Substitutions in a nanobody against an Armatimonadota anti-sigma factor antagonist

The binder covers a mostly helical surface of the target, an anti-sigma factor antagonist from an Armatimonadota bacterium. Glycines and hydrophobic side chains lie there beside a run of charged residues. Every structure and binding outcome here comes from computational prediction, and none from an assay.

Target sequence: MNLRVEVDRDMPSPEMVIVRVEGEVDVYTSPRLKQEIVEQLNDGKTRIIVDLNSVEYLDSTALGVLIGGLKRARERGGDLQLICNNARILRIFEITGLTRIFQIHRSREEALAAPR

Starting nanobody: QVQLVQSGGGLVQAGGSLRLSCAASVRIPRILVMGWYRQAPGKQRELVADIFGADFTDYADSGKGRFTISRDNAKNTVYLQMNRLKPEDTAVYYCHALSSRGRGELAWGQGTQVTVSS

Numbering is sequential along each chain, with no antibody scheme applied. At the start, the binder's CDR1 sets I31 against target G97 and R100, and V33 against I67. In CDR2, F52 meets target L63, I67 and L98, F56 meets S60 and T96, and D58 lies against G64. Target K71 is held by binder D50, H96 and L98, and target E75 by R45 and L106. This design is the current lead until a candidate scores above it.

F52N, in CDR2, scores below the current lead. The phenylalanine covers target L63, I67 and L98, whereas asparagine only grazes G64, and the binder settles in a shifted position. A small polar amide is probably a poor partner for that hydrophobic patch.

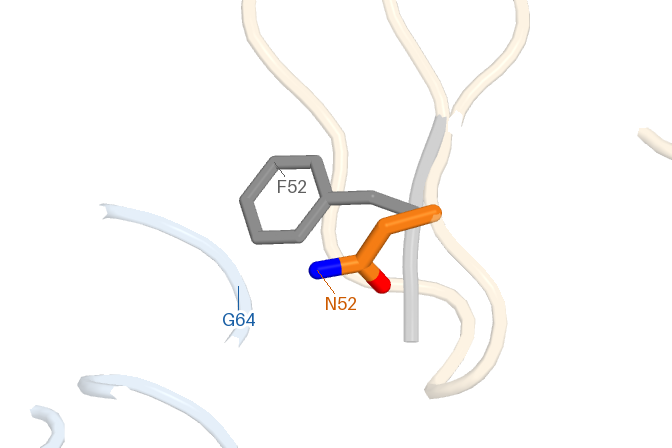
F52N near target G64, with the old binder laid onto the new pose; in close-ups the old side chain is gray, the new one orange and target residues blue. Dashes in these pictures mark polar contacts in a single prediction; the text counts only contacts that most of the models share.

R101F, in CDR3, leaves computed binding about level. Neither side chain keeps a lasting hold on the target. Elsewhere, binder I31 leaves target R100 while P29 and L32 reach it, a rearrangement with no evident net benefit.

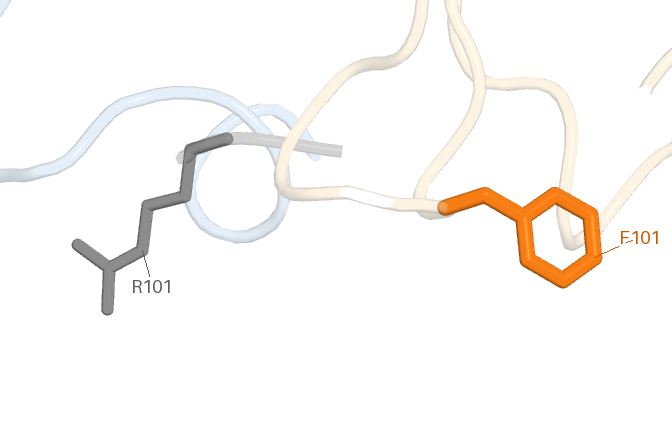
R101F, with the old binder laid onto the new pose and no target residue close enough to draw.

With D58Y in CDR2, computed binding goes down. The aspartate lies against target G64, but the tyrosine variant cannot be placed reliably. Lost charge or added bulk could be responsible, and there are no dependable new contacts to decide between them.

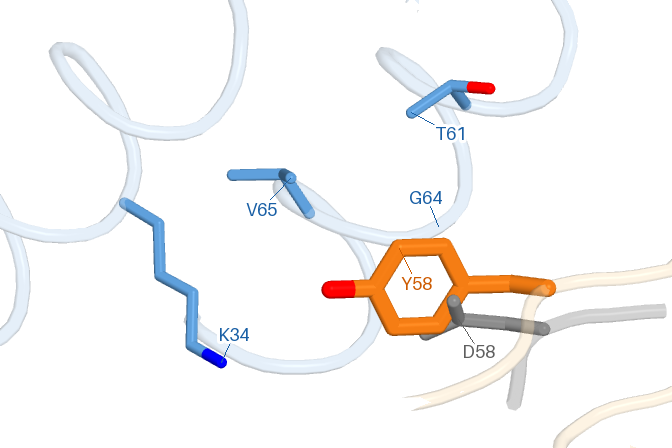
D58Y with target K34, T61, G64 and V65.

F56W/D58N, both in CDR2, scores far below the current lead. The pair enlarges the ring that meets target S60 and T96 and neutralizes the acid beside G64. The resulting binding mode is uncertain, and the loss cannot be assigned to either substitution.

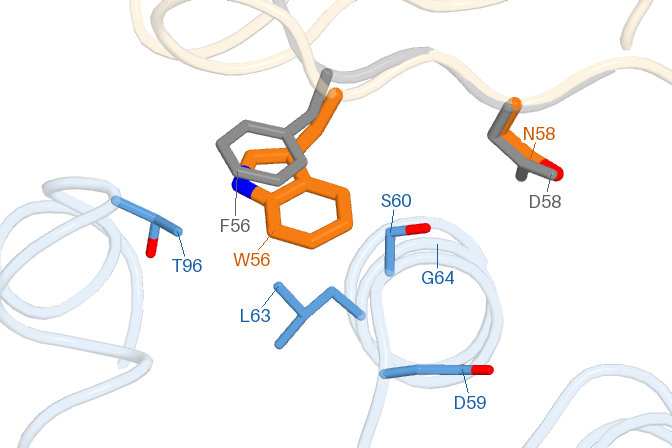
F56W/D58N laid onto the earlier design's pose, with target D59, S60, L63, G64 and T96.

H96I, in CDR3, scores about the same as the current lead. Isoleucine still rests against target K71 but cannot make the histidine's hydrogen bond. The binder moves, with F52 leaving target L63 and I67 and R30 bonding to the backbone of T96. The histidine's bond seems dispensable, though the new contacts may be compensating.

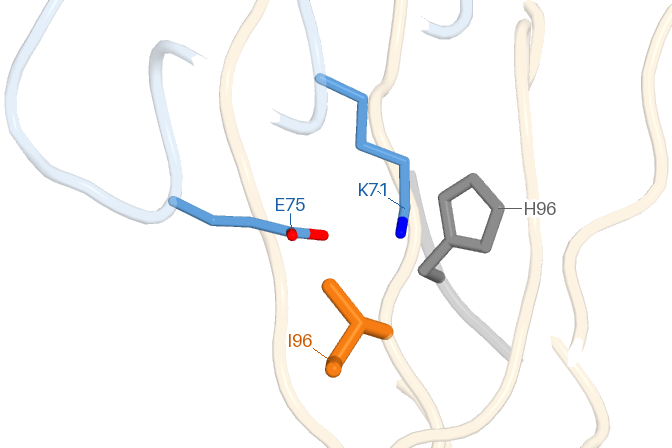
H96I with target K71 and E75.

F56I/R101Y, in CDR2 and CDR3, makes little difference to computed binding. Isoleucine keeps the contact with target T96 and gives up S60, while binder position 101 stays unengaged. In this combination, an aromatic ring at 56 appears unnecessary.

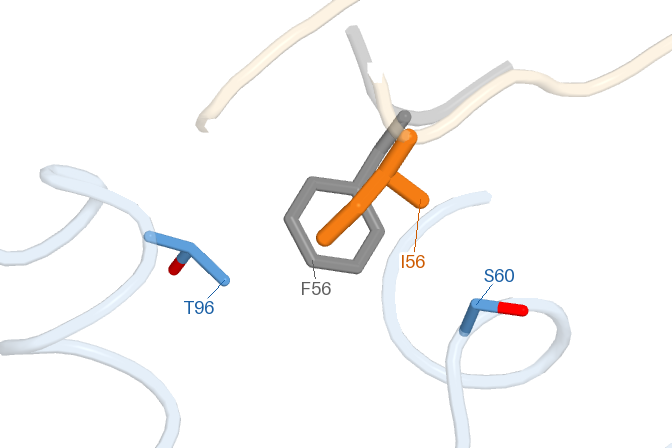
F56I with target S60 and T96.

For D50N in CDR2, the score is roughly unchanged. The salt bridge to target K71 is gone, and the binder adopts another pose in which the asparagine brushes T96 and G97. Since a different arrangement is being scored, the tie says little about the bridge's value in the original one.

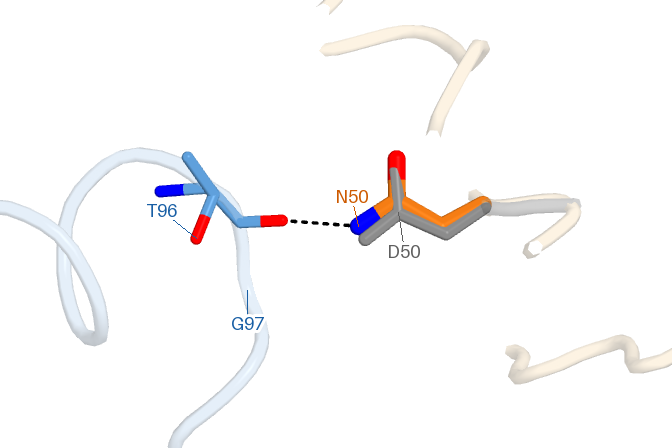
D50N near target T96 and G97, with the old binder laid onto the new pose.

R30S/R101Y, in CDR1 and CDR3, also scores level with the current lead. Serine makes a hydrogen bond to target R100 where arginine had no regular partner, and the tyrosine remains free. Binder L32 replaces I31 against R100. An exposed hydrogen bond competes with water, which may be why this one brings no visible gain.

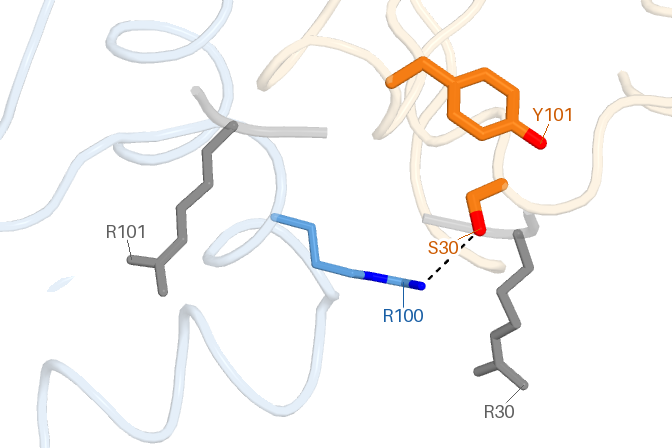
R30S/R101Y with target R100, the old binder laid onto the new pose.

G102A, in CDR3, holds computed binding about where it is. The glycine only skims target R74, while the alanine variant makes a backbone hydrogen bond to it. Binder R103 also reaches target Q103, but the added contacts do not translate into a higher score.

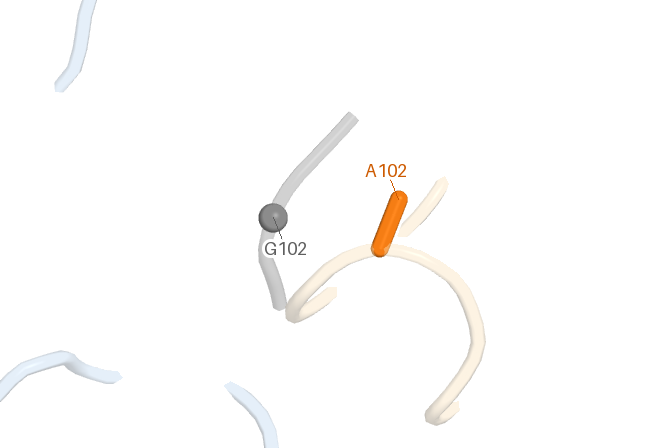
G102A, with no target residue close enough to draw.

I31H/H96W, in CDR1 and CDR3, sends computed binding sharply down. It puts a polar ring in place of the isoleucine against target G97 and R100, and a bulky indole in place of the histidine at K71. No trustworthy placement emerges. Crowding near the lysine is plausible, but either substitution could be at fault.

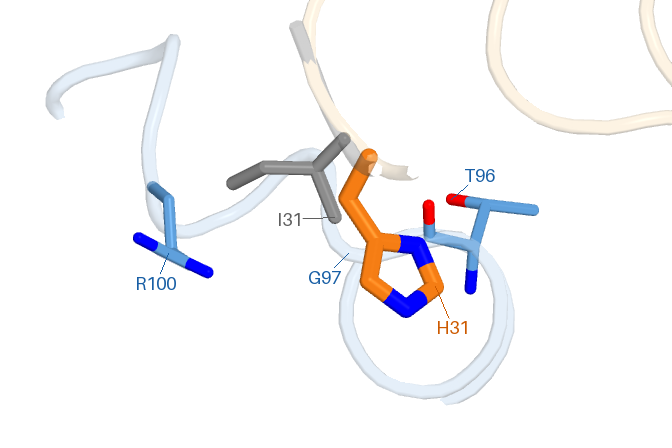
I31H laid onto the earlier design's pose, with target T96, G97 and R100.

L98I, in CDR3, scores on a par with the current lead. The isomer keeps target K71 and adds I101, while binder L106 loses E75. Either aliphatic shape seems able to lie along the hydrocarbon stem of the lysine.

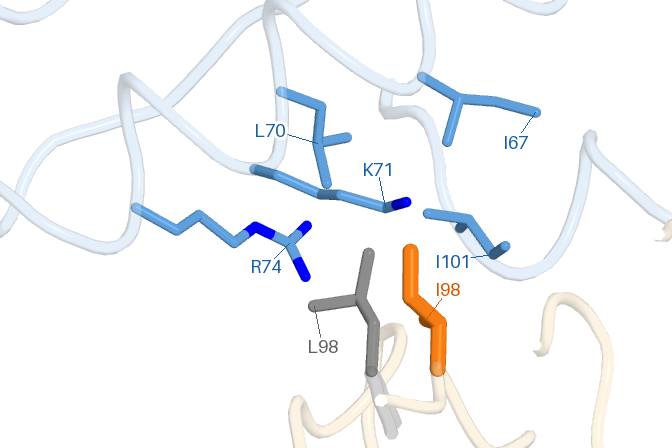
L98I with target I67, L70, K71, R74 and I101.

L32F/A54G, in CDR1 and CDR2, scores above the current lead and takes its place. Leucine has no consistent contact in the starting design, but phenylalanine lies against target T96, G97, L98 and I101. Position 54 stays off the target, and the contacts of binder I31 with R100 and D58 with G64 drop away. Burying the ring in this hydrophobic patch is the likely explanation, although the glycine may contribute by reshaping CDR2.

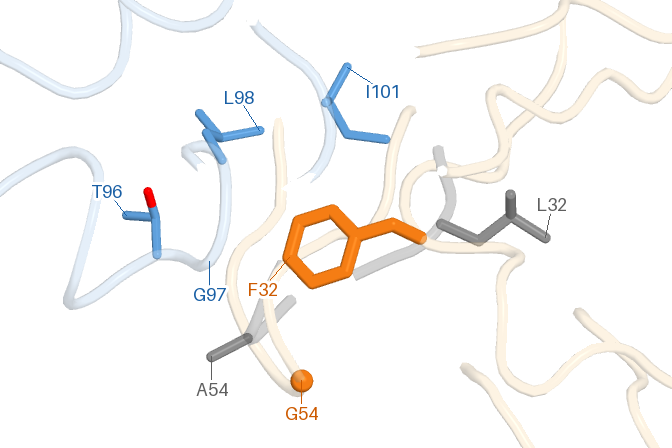
L32F/A54G with target T96, G97, L98 and I101.

F56T, in CDR2, scores far below the new lead. Phenylalanine rests against target T96, while threonine makes only glancing contact with S60 and T96. Some packing is lost, but that small change hardly explains so large a fall.

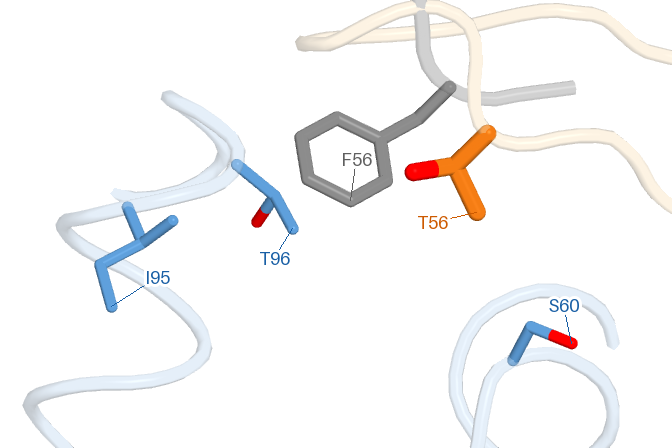
F56T with target S60, I95 and T96.

With D55G in CDR2, computed binding goes up, and the candidate becomes the current lead. Neither residue engages the target directly. Binder R30 gains a hydrogen bond to the backbone of target T96, F32 reaches I67 and V33 reaches K71. Meanwhile binder F56 leaves target T96, F52 leaves L98 and Y37 stops resting against K71. Glycine allows backbone angles that other residues resist, so it may let the loop relax and the binder seat differently.

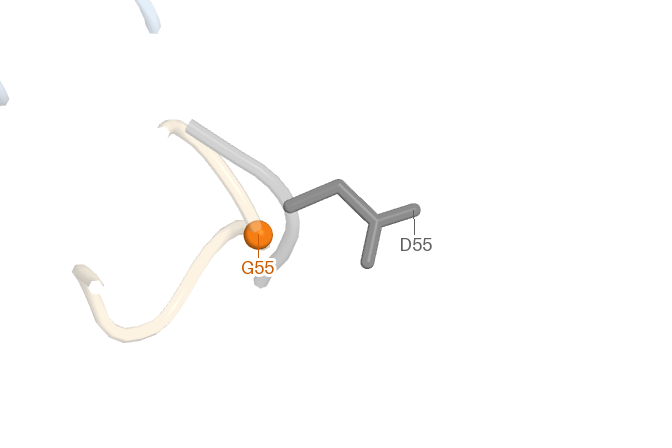
D55G, with the old binder laid onto the new pose and no target residue close enough to draw.

F52I, in CDR2, brings computed binding far down. In the current lead, the ring lies over target G64, I67 and G68. Isoleucine meets I67 and L98 instead, and as the binder moves, F32 loses both of those residues and R30 loses its backbone bond. Glycines leave a flat spot on a helix that suits an aromatic face. With asparagine also scoring lower here, the position seems to need that shape as well as hydrophobicity.

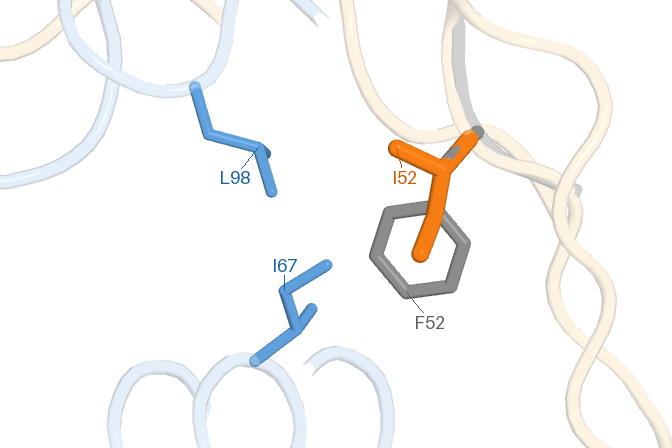
F52I with target I67 and L98, the old binder laid onto the new pose.

F32L/L106E, in CDR1 and CDR3, falls far below the current lead. It removes the ring against target I67, G97, L98 and I101, and puts an acid where leucine lies along K71, R74 and E75. The prediction no longer settles on a dependable complex. Lost burial and repulsion from target E75 are both possible, and this candidate cannot separate them.

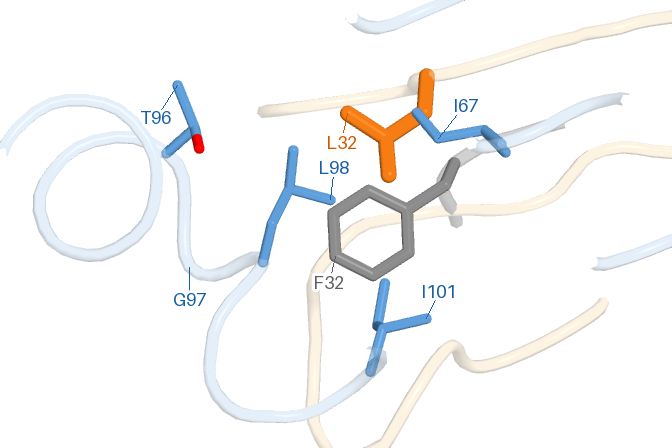
F32L with target I67, T96, G97, L98 and I101.

D50Y, in CDR2, lowers computed binding by a wide margin. The aspartate sits against target K71 and forms a salt bridge with it, while the tyrosine variant has no reliable placement. The similarly sized asparagine scored level earlier, albeit in another background and pose, so bulk may matter here in addition to charge.

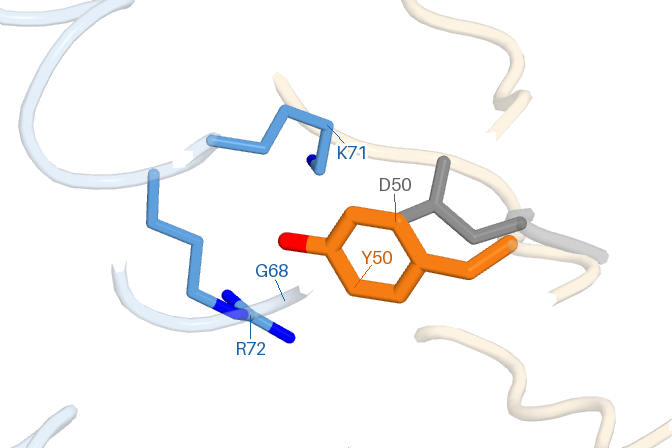
D50Y laid onto the earlier design's pose, with target G68, K71 and R72.

F56D, in CDR2, scores above the current lead and is carried forward. By now the phenylalanine only brushes target T61, and the aspartate has no persistent partner, so direct contacts do not explain the gain. An exposed position may simply suit a charged residue. Threonine was tried while the ring still rested against target T96, so the two outcomes may reflect the intervening D55G substitution.

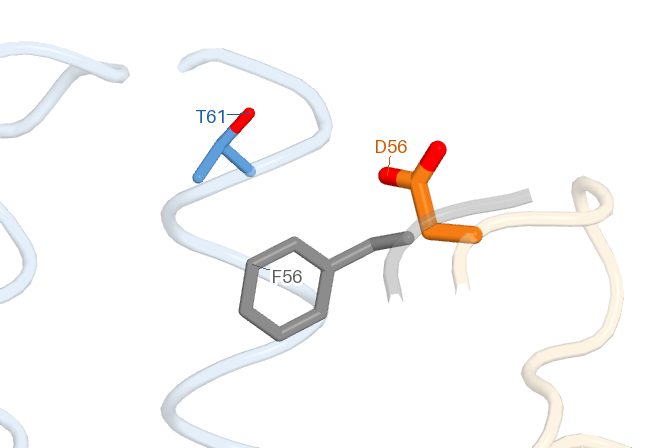
F56D with target T61.

F32R/S99V, in CDR1 and CDR3, scores far below the current lead. Arginine hydrogen-bonds to the backbone of target T96 and G97 and still touches L98, but gives up I67 and I101. Valine loses the serine's faint contact with I101. Hydrogen bonds from binder R30, Y37 and R45 also disappear. A charged group probably substitutes poorly for the ring in this hydrophobic patch, though the valine may share responsibility.

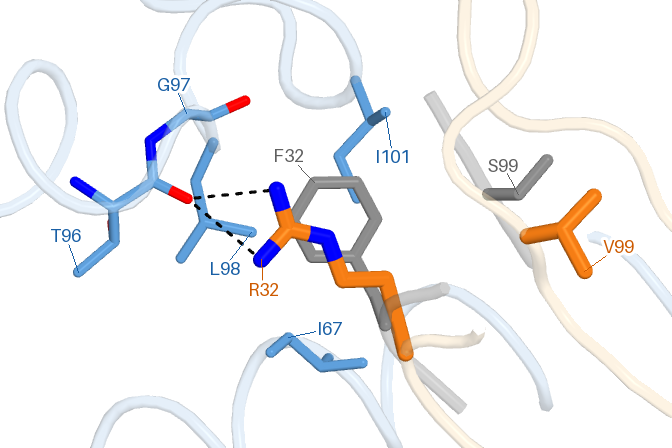
F32R/S99V with target I67, T96, G97, L98 and I101.

The best design overall carries L32F/A54G/D55G/F56D. It scores far above the starting nanobody, and its interface is predicted with confidence.

Final nanobody: QVQLVQSGGGLVQAGGSLRLSCAASVRIPRIFVMGWYRQAPGKQRELVADIFGGGDTDYADSGKGRFTISRDNAKNTVYLQMNRLKPEDTAVYYCHALSSRGRGELAWGQGTQVTVSS

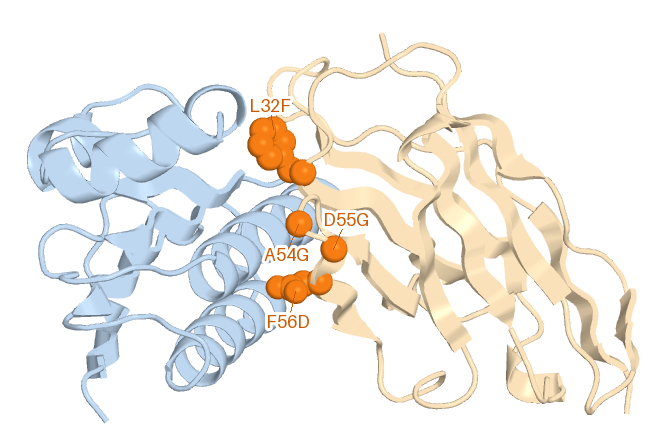
The whole final complex, with the target pale blue, the binder pale orange and side chains that differ from the start as orange spheres.

Against this target, the predictions favor two aromatic anchors. Binder F52 covers the flat helical patch at target G64, I67 and G68, and both replacements tried there score lower. Binder F32 fills the patch at target I67, G97, L98 and I101, although it was only ever changed alongside another substitution. Beside it, binder R30 bonds to the backbone of target T96.

The charged part of the target is modelled with both polar and hydrophobic partners. Target K71 takes a salt bridge from binder D50 and a hydrogen bond from Y37, with V33, H96, L98 and L106 around its stem. Isoleucine is tolerated at binder 96 or 98 in the starting background. Target E75 pairs with binder R45 and rests against Y37, L106 and W108, while target R74 bonds to the backbone of G104. Binder D58 forms salt bridges with target K34 and R72.

In CDR2, the predictions favor glycine at 55, alongside the glycine at 54, and then aspartate at 56 once that position has left the target surface. They argue against tyrosine at the acidic positions 50 and 58, against giving up either aromatic anchor, and against threonine at 56 while it still faces the target. Extra hydrogen bonds from positions 30 and 102 bring no computed gain in the candidates tried.